# Reshaping an antibody Fv against a Streptomyces DUF3426 protein

The starting design is an antibody Fv modelled against a DUF3426 domain-containing protein from Streptomyces shenzhenensis. Numbering runs sequentially along each chain.

Target: MGSAVIAALLLNGCADGRAPRPVDSAAATPVEVSGYGTERREGRLVFSAEYTIRNTTRAPVAYKIAFAFLDGDGLASDLKWVSRTVLAGHVDDGTVWIPWEGRQGTGGVAVTEVHQTPL

Starting design: VH: EVQLVQSGAEVKKPGASVKVSCKASGYASKFQTFHWVRQAPGQGLEWIGGILEAYGTAKYRQKFQGRVTMTADTSTSTVYMELSSLRSEDTAVYYCARKLNSDWDDDSDRDVFVWGQGTLVTVSS VL: DVQVTQSPSSLSASVGDRVTITCRSSQSLSYSDGKNYLSWYLHKPGKAPQLLIYEASNRASGVPDRFSGSGSGTDFTLTISSLQPEDFATYYCMQDLTNRLTFGQGTKVEIK

The two are predicted to dock like this:
Amino acid sequence: MGSAVIAALLLNGCADGRAPRPVDSAAATPVEVSGYGTERREGRLVFSAEYTIRNTTRAPVAYKIAFAFLDGDGLASDLKWVSRTVLAGHVDDGTVWIPWEGRQGTGGVAVTEVHQTPL
Amino acid sequence: EVQLVQSGAEVKKPGASVKVSCKASGYASKFQTFHWVRQAPGQGLEWIGGILEAYGTAKYRQKFQGRVTMTADTSTSTVYMELSSLRSEDTAVYYCARKLNSDWDDDSDRDVFVWGQGTLVTVSS
Amino acid sequence: DVQVTQSPSSLSASVGDRVTITCRSSQSLSYSDGKNYLSWYLHKPGKAPQLLIYEASNRASGVPDRFSGSGSGTDFTLTISSLQPEDFATYYCMQDLTNRLTFGQGTKVEIK
Repeated sequence: MGSAVIAALLLNGCADGRAPRPVDSAAATPVEVSGYGTERREGRLVFSAEYTIRNTTRAPVAYKIAFAFLDGDGLASDLKWVSRTVLAGHVDDGTVWIPWEGRQGTGGVAVTEVHQTPL
Repeated sequence: EVQLVQSGAEVKKPGASVKVSCKASGYASKFQTFHWVRQAPGQGLEWIGGILEAYGTAKYRQKFQGRVTMTADTSTSTVYMELSSLRSEDTAVYYCARKLNSDWDDDSDRDVFVWGQGTLVTVSS
Repeated sequence: DVQVTQSPSSLSASVGDRVTITCRSSQSLSYSDGKNYLSWYLHKPGKAPQLLIYEASNRASGVPDRFSGSGSGTDFTLTISSLQPEDFATYYCMQDLTNRLTFGQGTKVEIK
């Protein structure tokens, strides 16, 4: 059971680029947020994030991933979980979102947990 | 399951400060907001503010701005609320609450709140 | 901020009565994810608030089936089909669409 809790990453997709990177980034996560922002789904505002899963192993891997969405006050609203199986050596893309109507601003998106189960 | 355990009752004089703790026992993500809510005698539930444990980022209801400070200690899974310049109307039961979003919630994605047992703060001369 | 308004503020009832409490929100609490960001709590002095109904209509674990919730959008209702002695308490609706939680003013259900 290869479960891991990964420290939150500060994401700079739409940011000004001033956020510092960790001193040592050699412990790269297989999950990255490639972009985020607000958009409309069925007429209502959502905060959405695009993510990429890279399976660099030689086996199919079942991933369970938690995303935290931060509001303009820097508070987390919900964790959103996704489950995806990615074949050995494959890259998989996806989108995750939460409701945002009536909210002010965004504070970014963090990948808070990545659980990996080799199949 | 996650449980929230709060510090014990406090008796304070007007003008003093009080610091209430809320510790999460069991597994709990550090990326959830701990909320503080109070109920004064004969009054309804009132939101005071919230803090994201992972970053220590806090936001307060305007009524409490300048008198309340929330902090977090991620190493102990504990958040604190400190209320200063106490008045008699601050006599209340203070609750912490956070959503139950654990990584083992396989069949139920319910975002329900778990509540601490409450901390009575009495402000009297 | 999202405001929720609860009615009535109090009521007197007898054991066995049907009780209905309403909650109205200043903006829609329904979303396309299929969720309604409205919950109902029972609160007794000296106890933590007890969750009764989440997502407008789902009974929390261990809550008797005499409690039911309904509504969507801005208008929500808690119903107690046959009031029991342990149901004399104050009831609150709460919205959590935003991180700035807001509560209804409360409905005190008293013995007639």

Both chains close around the target stretch from Leu70 to Leu79. Heavy-chain CDR-H2 covers the area around target Leu70 and Leu75, CDR-H3 lies by target Asp78 and Leu79, and light-chain CDR-L3 makes polar contacts with target Asp71 and Asp73. CDR-L1 reaches another patch around target Pro99.

Every structure and outcome here reflects how a prediction model sees the interface, and none comes from an experiment.

## 1. Replacements in CDR-H3 and CDR-L3

The replacements are heavy-chain Asp103 to Gly, light-chain Asp96 to Arg and light-chain Arg100 to Pro. The first site grazes target Lys64 and Trp81, the second has no lasting contact, and the third forms a salt bridge with target Asp73.

The variant underperforms the start in silico. It cannot be placed reliably, so its contacts are unknown. Losing the salt bridge may matter, and glycine and proline could both disturb loop shape.

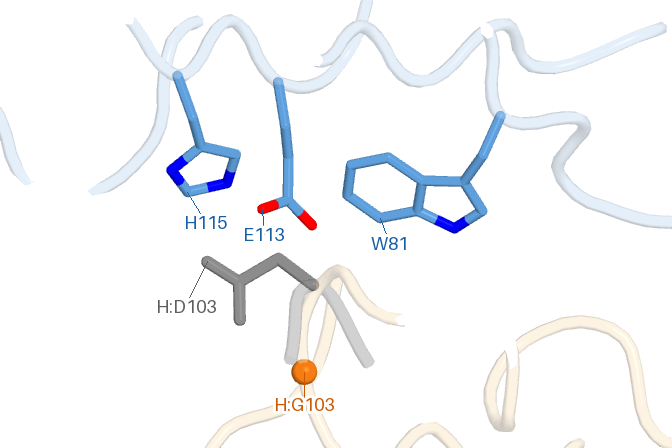
Heavy-chain Asp103 to Gly, with the old residue gray, the new one orange, and target Trp81, Glu113 and His115 blue. Only one of the repeated predictions is pictured each time, with dashes for its possible hydrogen bonds; the text counts only contacts that most of the models share.

## 2. Acid to amide in CDR-L1

Light-chain Asp33 to Asn neutralizes a side chain resting against target Trp97.

This is a predicted gain, and the variant becomes the current lead. The contacts do not explain it: the asparagine finds no consistent partner, and the salt bridge from heavy-chain Lys59 to target Asp73 disappears.

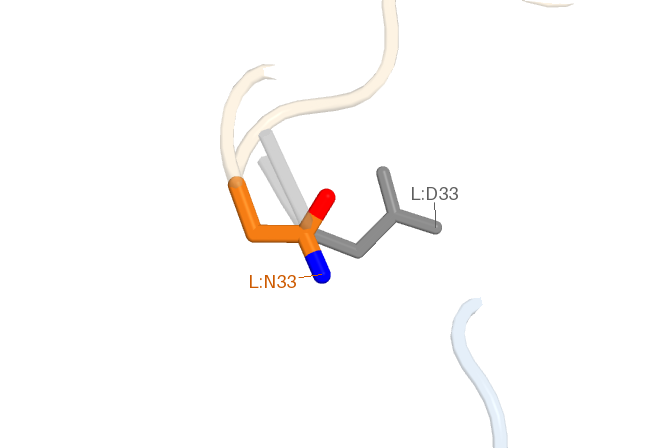
Light-chain Asp33 to Asn, with the old binder overlaid on the new pose and no target residue near enough to draw.

## 3. Replacements in CDR-H2 and CDR-H3

This trial pairs heavy-chain Ala58 to Thr with heavy-chain Asn101 to Phe. Neither old residue steadily touches the target in the current lead.

The pair is predicted to boost binding and is carried forward. The phenylalanine lies along target Ser77, Asp78 and Leu79, and the heavy-chain Lys59 salt bridge returns. Since the threonine stays out of contact, the ring covering this strand is the likelier cause, although it is not tested alone.

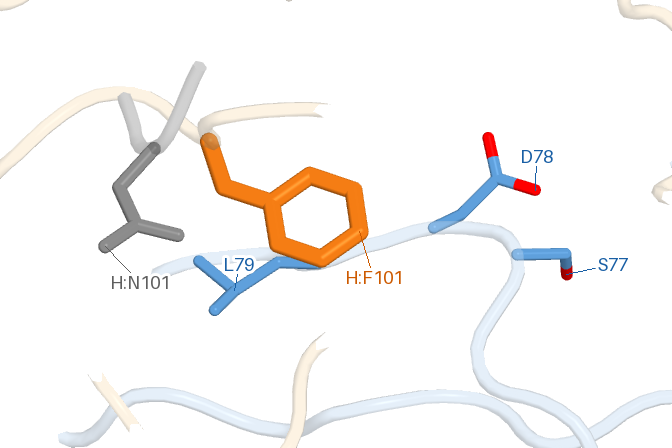
Heavy-chain Asn101 to Phe beside target Ser77, Asp78 and Leu79.

## 4. Replacements in CDR-H1, CDR-H3 and CDR-L1

Heavy-chain Gln32 to Glu and Ser102 to Thr accompany light-chain Tyr31 to Leu. The glutamine brushes target Ala76, and the serine's backbone hydrogen-bonds to target Trp81. The tyrosine contacts target Pro99, Trp100, Glu101 and Arg103, hydrogen-bonding to the Glu101 backbone and to Arg103.

The combination outperforms the current lead in silico and takes its place. The leucine keeps target Pro99 and Glu101, the threonine keeps the backbone bond, and the glutamate has no stable partner. Light-chain Ser32 gains a hydrogen bond to target Glu101, perhaps because its smaller neighbor lets the loop settle differently. No single replacement can be credited.

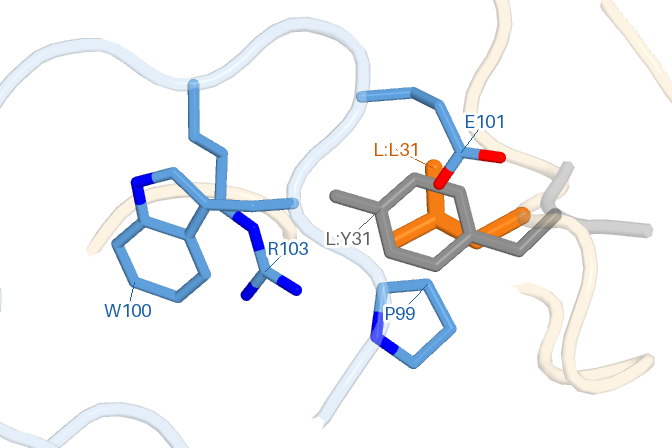
Light-chain Tyr31 to Leu with target Pro99, Trp100, Glu101 and Arg103.

## 5. Side-chain size in CDR-H3 and CDR-L3

Heavy-chain Trp104 to Val removes a ring lying against target Lys64 and Trp81. Light-chain Asn99 to Tyr replaces an amide that touches target Leu75 and hydrogen-bonds to target Asp71 and the Ala76 backbone.

A large predicted loss follows, so the current lead stands. The valine retains only target Trp81. The tyrosine hydrogen-bonds to target Asp73 in place of the earlier partners, and the pose moves, drawing heavy-chain Phe101 off target Ala76 and Ser77. Both crowding by tyrosine and reduced coverage by valine are plausible causes.

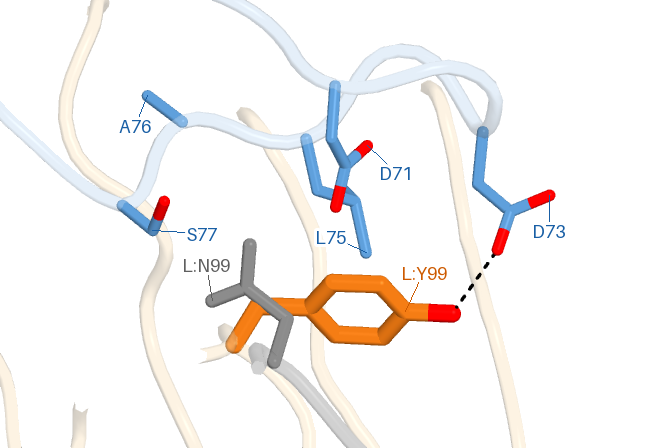
Light-chain Asn99 to Tyr among target Asp71, Asp73, Leu75 and Ala76.

## 6. CDR-H2 and a return to CDR-L1

Heavy-chain Tyr55 to Phe alters a ring touching target Leu70. Light-chain Leu31 to Tyr and Asn33 to Asp restore starting residues at sites now touching target Pro99, with the leucine also meeting target Glu101.

The set is predicted to diminish binding sharply and is dropped. The phenylalanine contacts target Leu10 and Pro20 instead of Leu70, while the aspartate stays on target Pro99. The restored tyrosine recovers its contacts, but light-chain Ser32 loses a hydrogen bond to target Glu101. Undoing earlier replacements may matter as much as removing the hydroxyl.

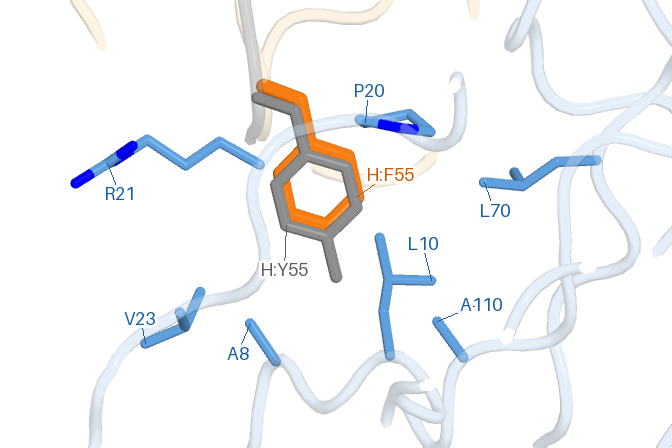
Heavy-chain Tyr55 to Phe near target Leu10, Pro20 and Leu70.

## 7. Acid to hydroxyl in CDR-H3

Heavy-chain Asp103 to Ser changes a residue that only skims target Trp81.

Predicted binding is essentially unchanged, and the current lead stays. Serine makes the same glancing contact, suggesting that the charge contributes little here.

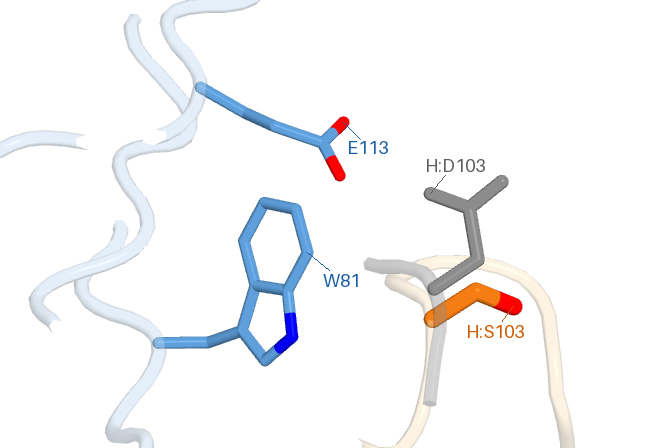
Heavy-chain Asp103 to Ser with target Trp81 and Glu113.

## 8. Polar residues in CDR-H1, CDR-H2 and CDR-L1

Heavy-chain Phe31 to Ser and Tyr55 to Glu join light-chain Leu31 to Lys. The phenylalanine covers target Ala110 and Thr112, the tyrosine meets target Leu70, and the leucine sits against target Pro99 and Glu101.

This variant underperforms badly in silico and is set aside. No dependable pose emerges. Small or charged side chains probably cover these largely nonpolar spots poorly, though their separate effects are unknown.

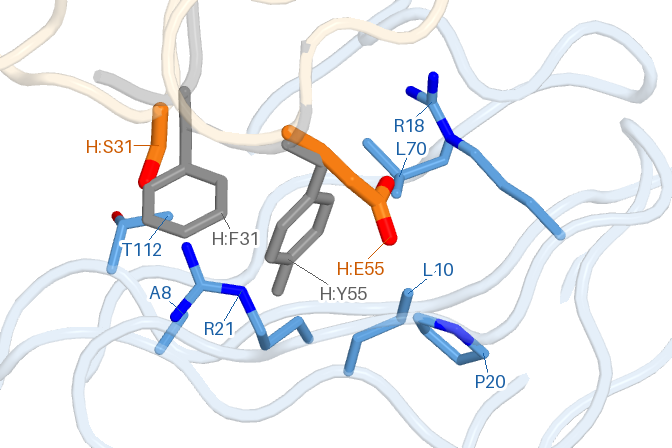
Heavy-chain Tyr55 to Glu and Phe31 to Ser, overlaid on the earlier pose near target Leu10, Leu70 and Thr112.

## 9. Leucines in the light chain

The replacements are light-chain Asn33 to Leu, Tyr37 to Leu and Asn99 to Leu. The first site touches target Pro99, the second hydrogen-bonds to target Asp78, and the third bonds to target Asp71 and the Ala76 backbone.

The predicted loss is large, and none is kept. In a shifted pose, the leucines respectively touch target Pro99, graze target Arg103 and lie along target Leu75 to Ser77. Leucine side chains cannot hydrogen-bond, so the likely cost is leaving polar target groups without partners.

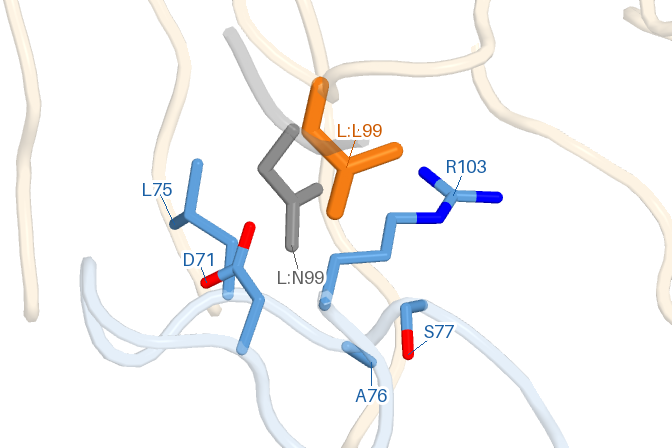
Light-chain Asn99 to Leu beside target Asp71, Leu75, Ala76 and Ser77.

## 10. Replacements in CDR-H2, CDR-H3 and CDR-L1

Heavy-chain Thr57 to Asn and Ser108 to Leu come with light-chain Gln27 to Asp. The threonine touches target Gly74, the serine has no regular contact, and the glutamine hydrogen-bonds to the target Gly102 backbone.

The computed result is about level, leaving the current lead in place. The asparagine adds a bond to the target Gly74 backbone, but the leucine and aspartate engage nothing steadily, and heavy-chain Lys59 loses its salt bridge. These effects may cancel.

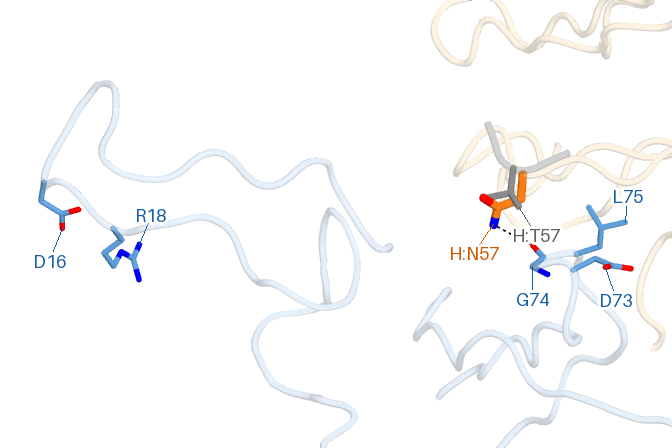
Heavy-chain Thr57 to Asn near target Asp73, Gly74 and Leu75.

## 11. Replacements in CDR-H2, CDR-H3 and CDR-L3

Heavy-chain Leu52 to Val shortens a residue touching target Leu70, and heavy-chain Asp111 to Glu lengthens an acid near target Asp78. Light-chain Arg100 to Tyr replaces a salt-bridge partner of target Asp73.

Together they are predicted to diminish binding and are not retained. The valine meets target Leu75, and the glutamate bonds to the target Leu79 backbone while remaining near Asp78. The tyrosine has no lasting contact. As in trial 1, removing the arginine is a reasonable but unproven explanation.

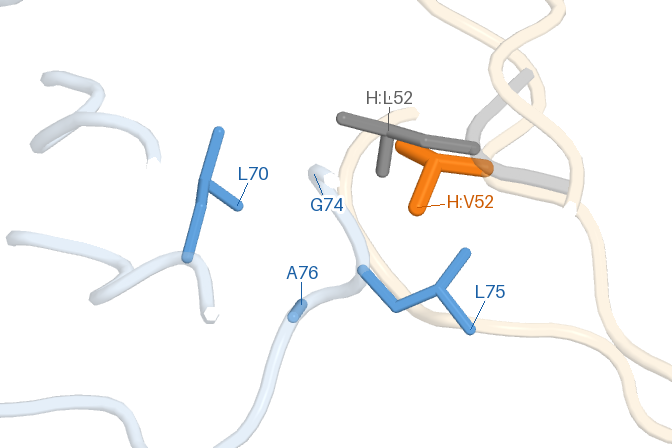
Heavy-chain Leu52 to Val with target Leu70, Gly74, Leu75 and Ala76.

## 12. Glycine in CDR-H3

Heavy-chain Leu100 to Gly removes a side chain that makes no consistent contact with the target.

The outcome is a predicted loss, so leucine stays. Glycine makes no steady contact either, yet the pose moves: heavy-chain Phe101 loses target Asp78, and heavy-chain Trp104 loses target Trp81. The leucine probably supports the loop shape that presents those rings.

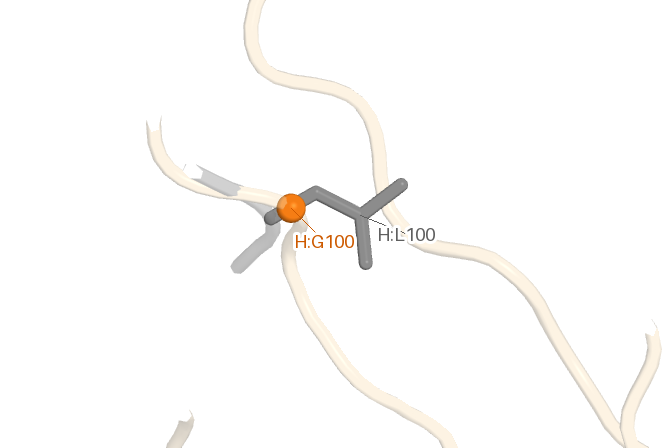
Heavy-chain Leu100 to Gly, with no target residue within drawing range.

## 13. Replacements in CDR-H2, CDR-H3 and CDR-L3

This trial combines heavy-chain Thr57 to Trp, heavy-chain Trp104 to Tyr and light-chain Asn99 to Gln. The old residues respectively contact target Gly74; target Lys64 and Trp81; and target Asp71, Leu75 and Ala76.

A steep predicted loss leaves the current lead unchanged. With no reliable placement, contacts cannot explain it. Added bulk beside target Gly74, a smaller CDR-H3 ring or an overlong amide could each contribute.

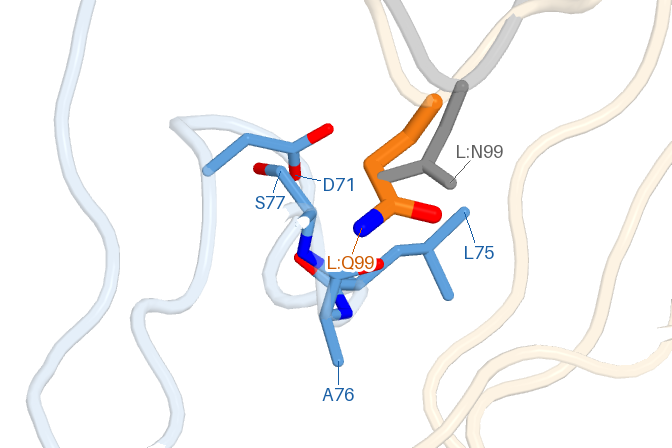
Light-chain Asn99 to Gln, overlaid on the earlier pose beside target Asp71, Leu75, Ala76 and Ser77.

## 14. CDR-H3 acids and a CDR-L3 leucine

Heavy-chain Asp103 to Ser and Asp111 to Gly remove acids near target Trp81 and Asp78, respectively. Light-chain Leu97 to Tyr changes a residue that rests against target Arg103 and bonds to it through its own backbone.

The variant greatly underperforms in silico and is discarded. The serine still skims target Trp81, the glycine has no steady partner, and the tyrosine touches target Arg103 without the backbone bond. Heavy-chain Arg110 pairs with target Asp78 but approaches the like-charged Arg103, and heavy-chain Phe101 loses target Ala76 and Ser77. Because the serine alone is neutral in trial 7, suspicion falls on the glycine or tyrosine.

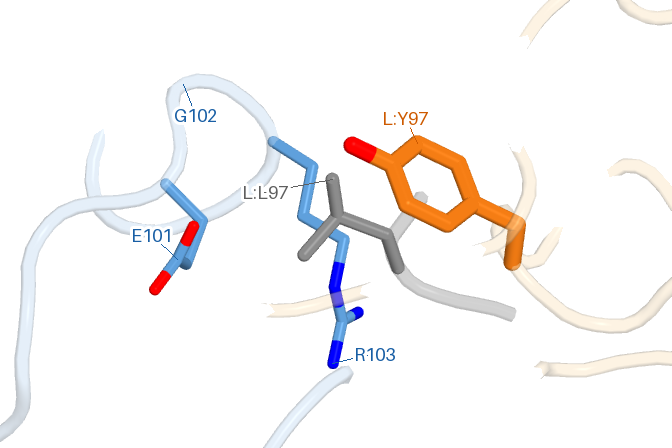
Light-chain Leu97 to Tyr with target Glu101, Gly102 and Arg103.

## The final design and what the target wants

The best design is the one from trial 4, a large predicted gain over the start. It carries heavy-chain Gln32 to Glu, Ala58 to Thr, Asn101 to Phe and Ser102 to Thr, plus light-chain Tyr31 to Leu and Asp33 to Asn.

Final design: VH: EVQLVQSGAEVKKPGASVKVSCKASGYASKFETFHWVRQAPGQGLEWIGGILEAYGTTKYRQKFQGRVTMTADTSTSTVYMELSSLRSEDTAVYYCARKLFTDWDDDSDRDVFVWGQGTLVTVSS VL: DVQVTQSPSSLSASVGDRVTITCRSSQSLSLSNGKNYLSWYLHKPGKAPQLLIYEASNRASGVPDRFSGSGSGTDFTLTISSLQPEDFATYYCMQDLTNRLTFGQGTKVEIK

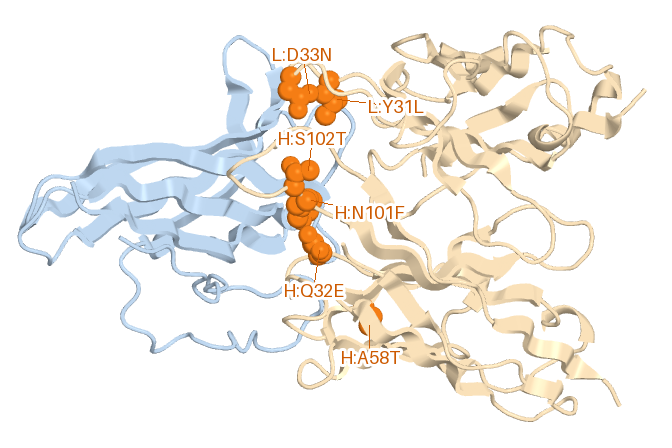
The final complex, with the target pale blue, the binder pale orange and side chains that differ from the start as orange spheres.

The predictions favor aromatic rings at heavy-chain 101 and 104 along target Ala76 to Trp81, apparently supported by heavy-chain Leu100. They also favor keeping heavy-chain Leu52 and Tyr55 over target Leu70, and heavy-chain Phe31 over target Ala110 and Thr112. Near target Pro99, the preferred combination is light-chain Leu31 with a neutral Asn33.

The target's acids are best served by polar partners: light-chain Asn99 for Asp71, light-chain Arg100 and heavy-chain Lys59 for Asp73, and light-chain Lys35 and Tyr37 for Asp78. Every variant replacing light-chain Asn99 or Arg100 shows a predicted loss, though always alongside other replacements.

The predictions argue against stripping those light-chain polar partners, making the nonpolar contacts polar, or introducing glycine into CDR-H3, even at a position with no steady target contact.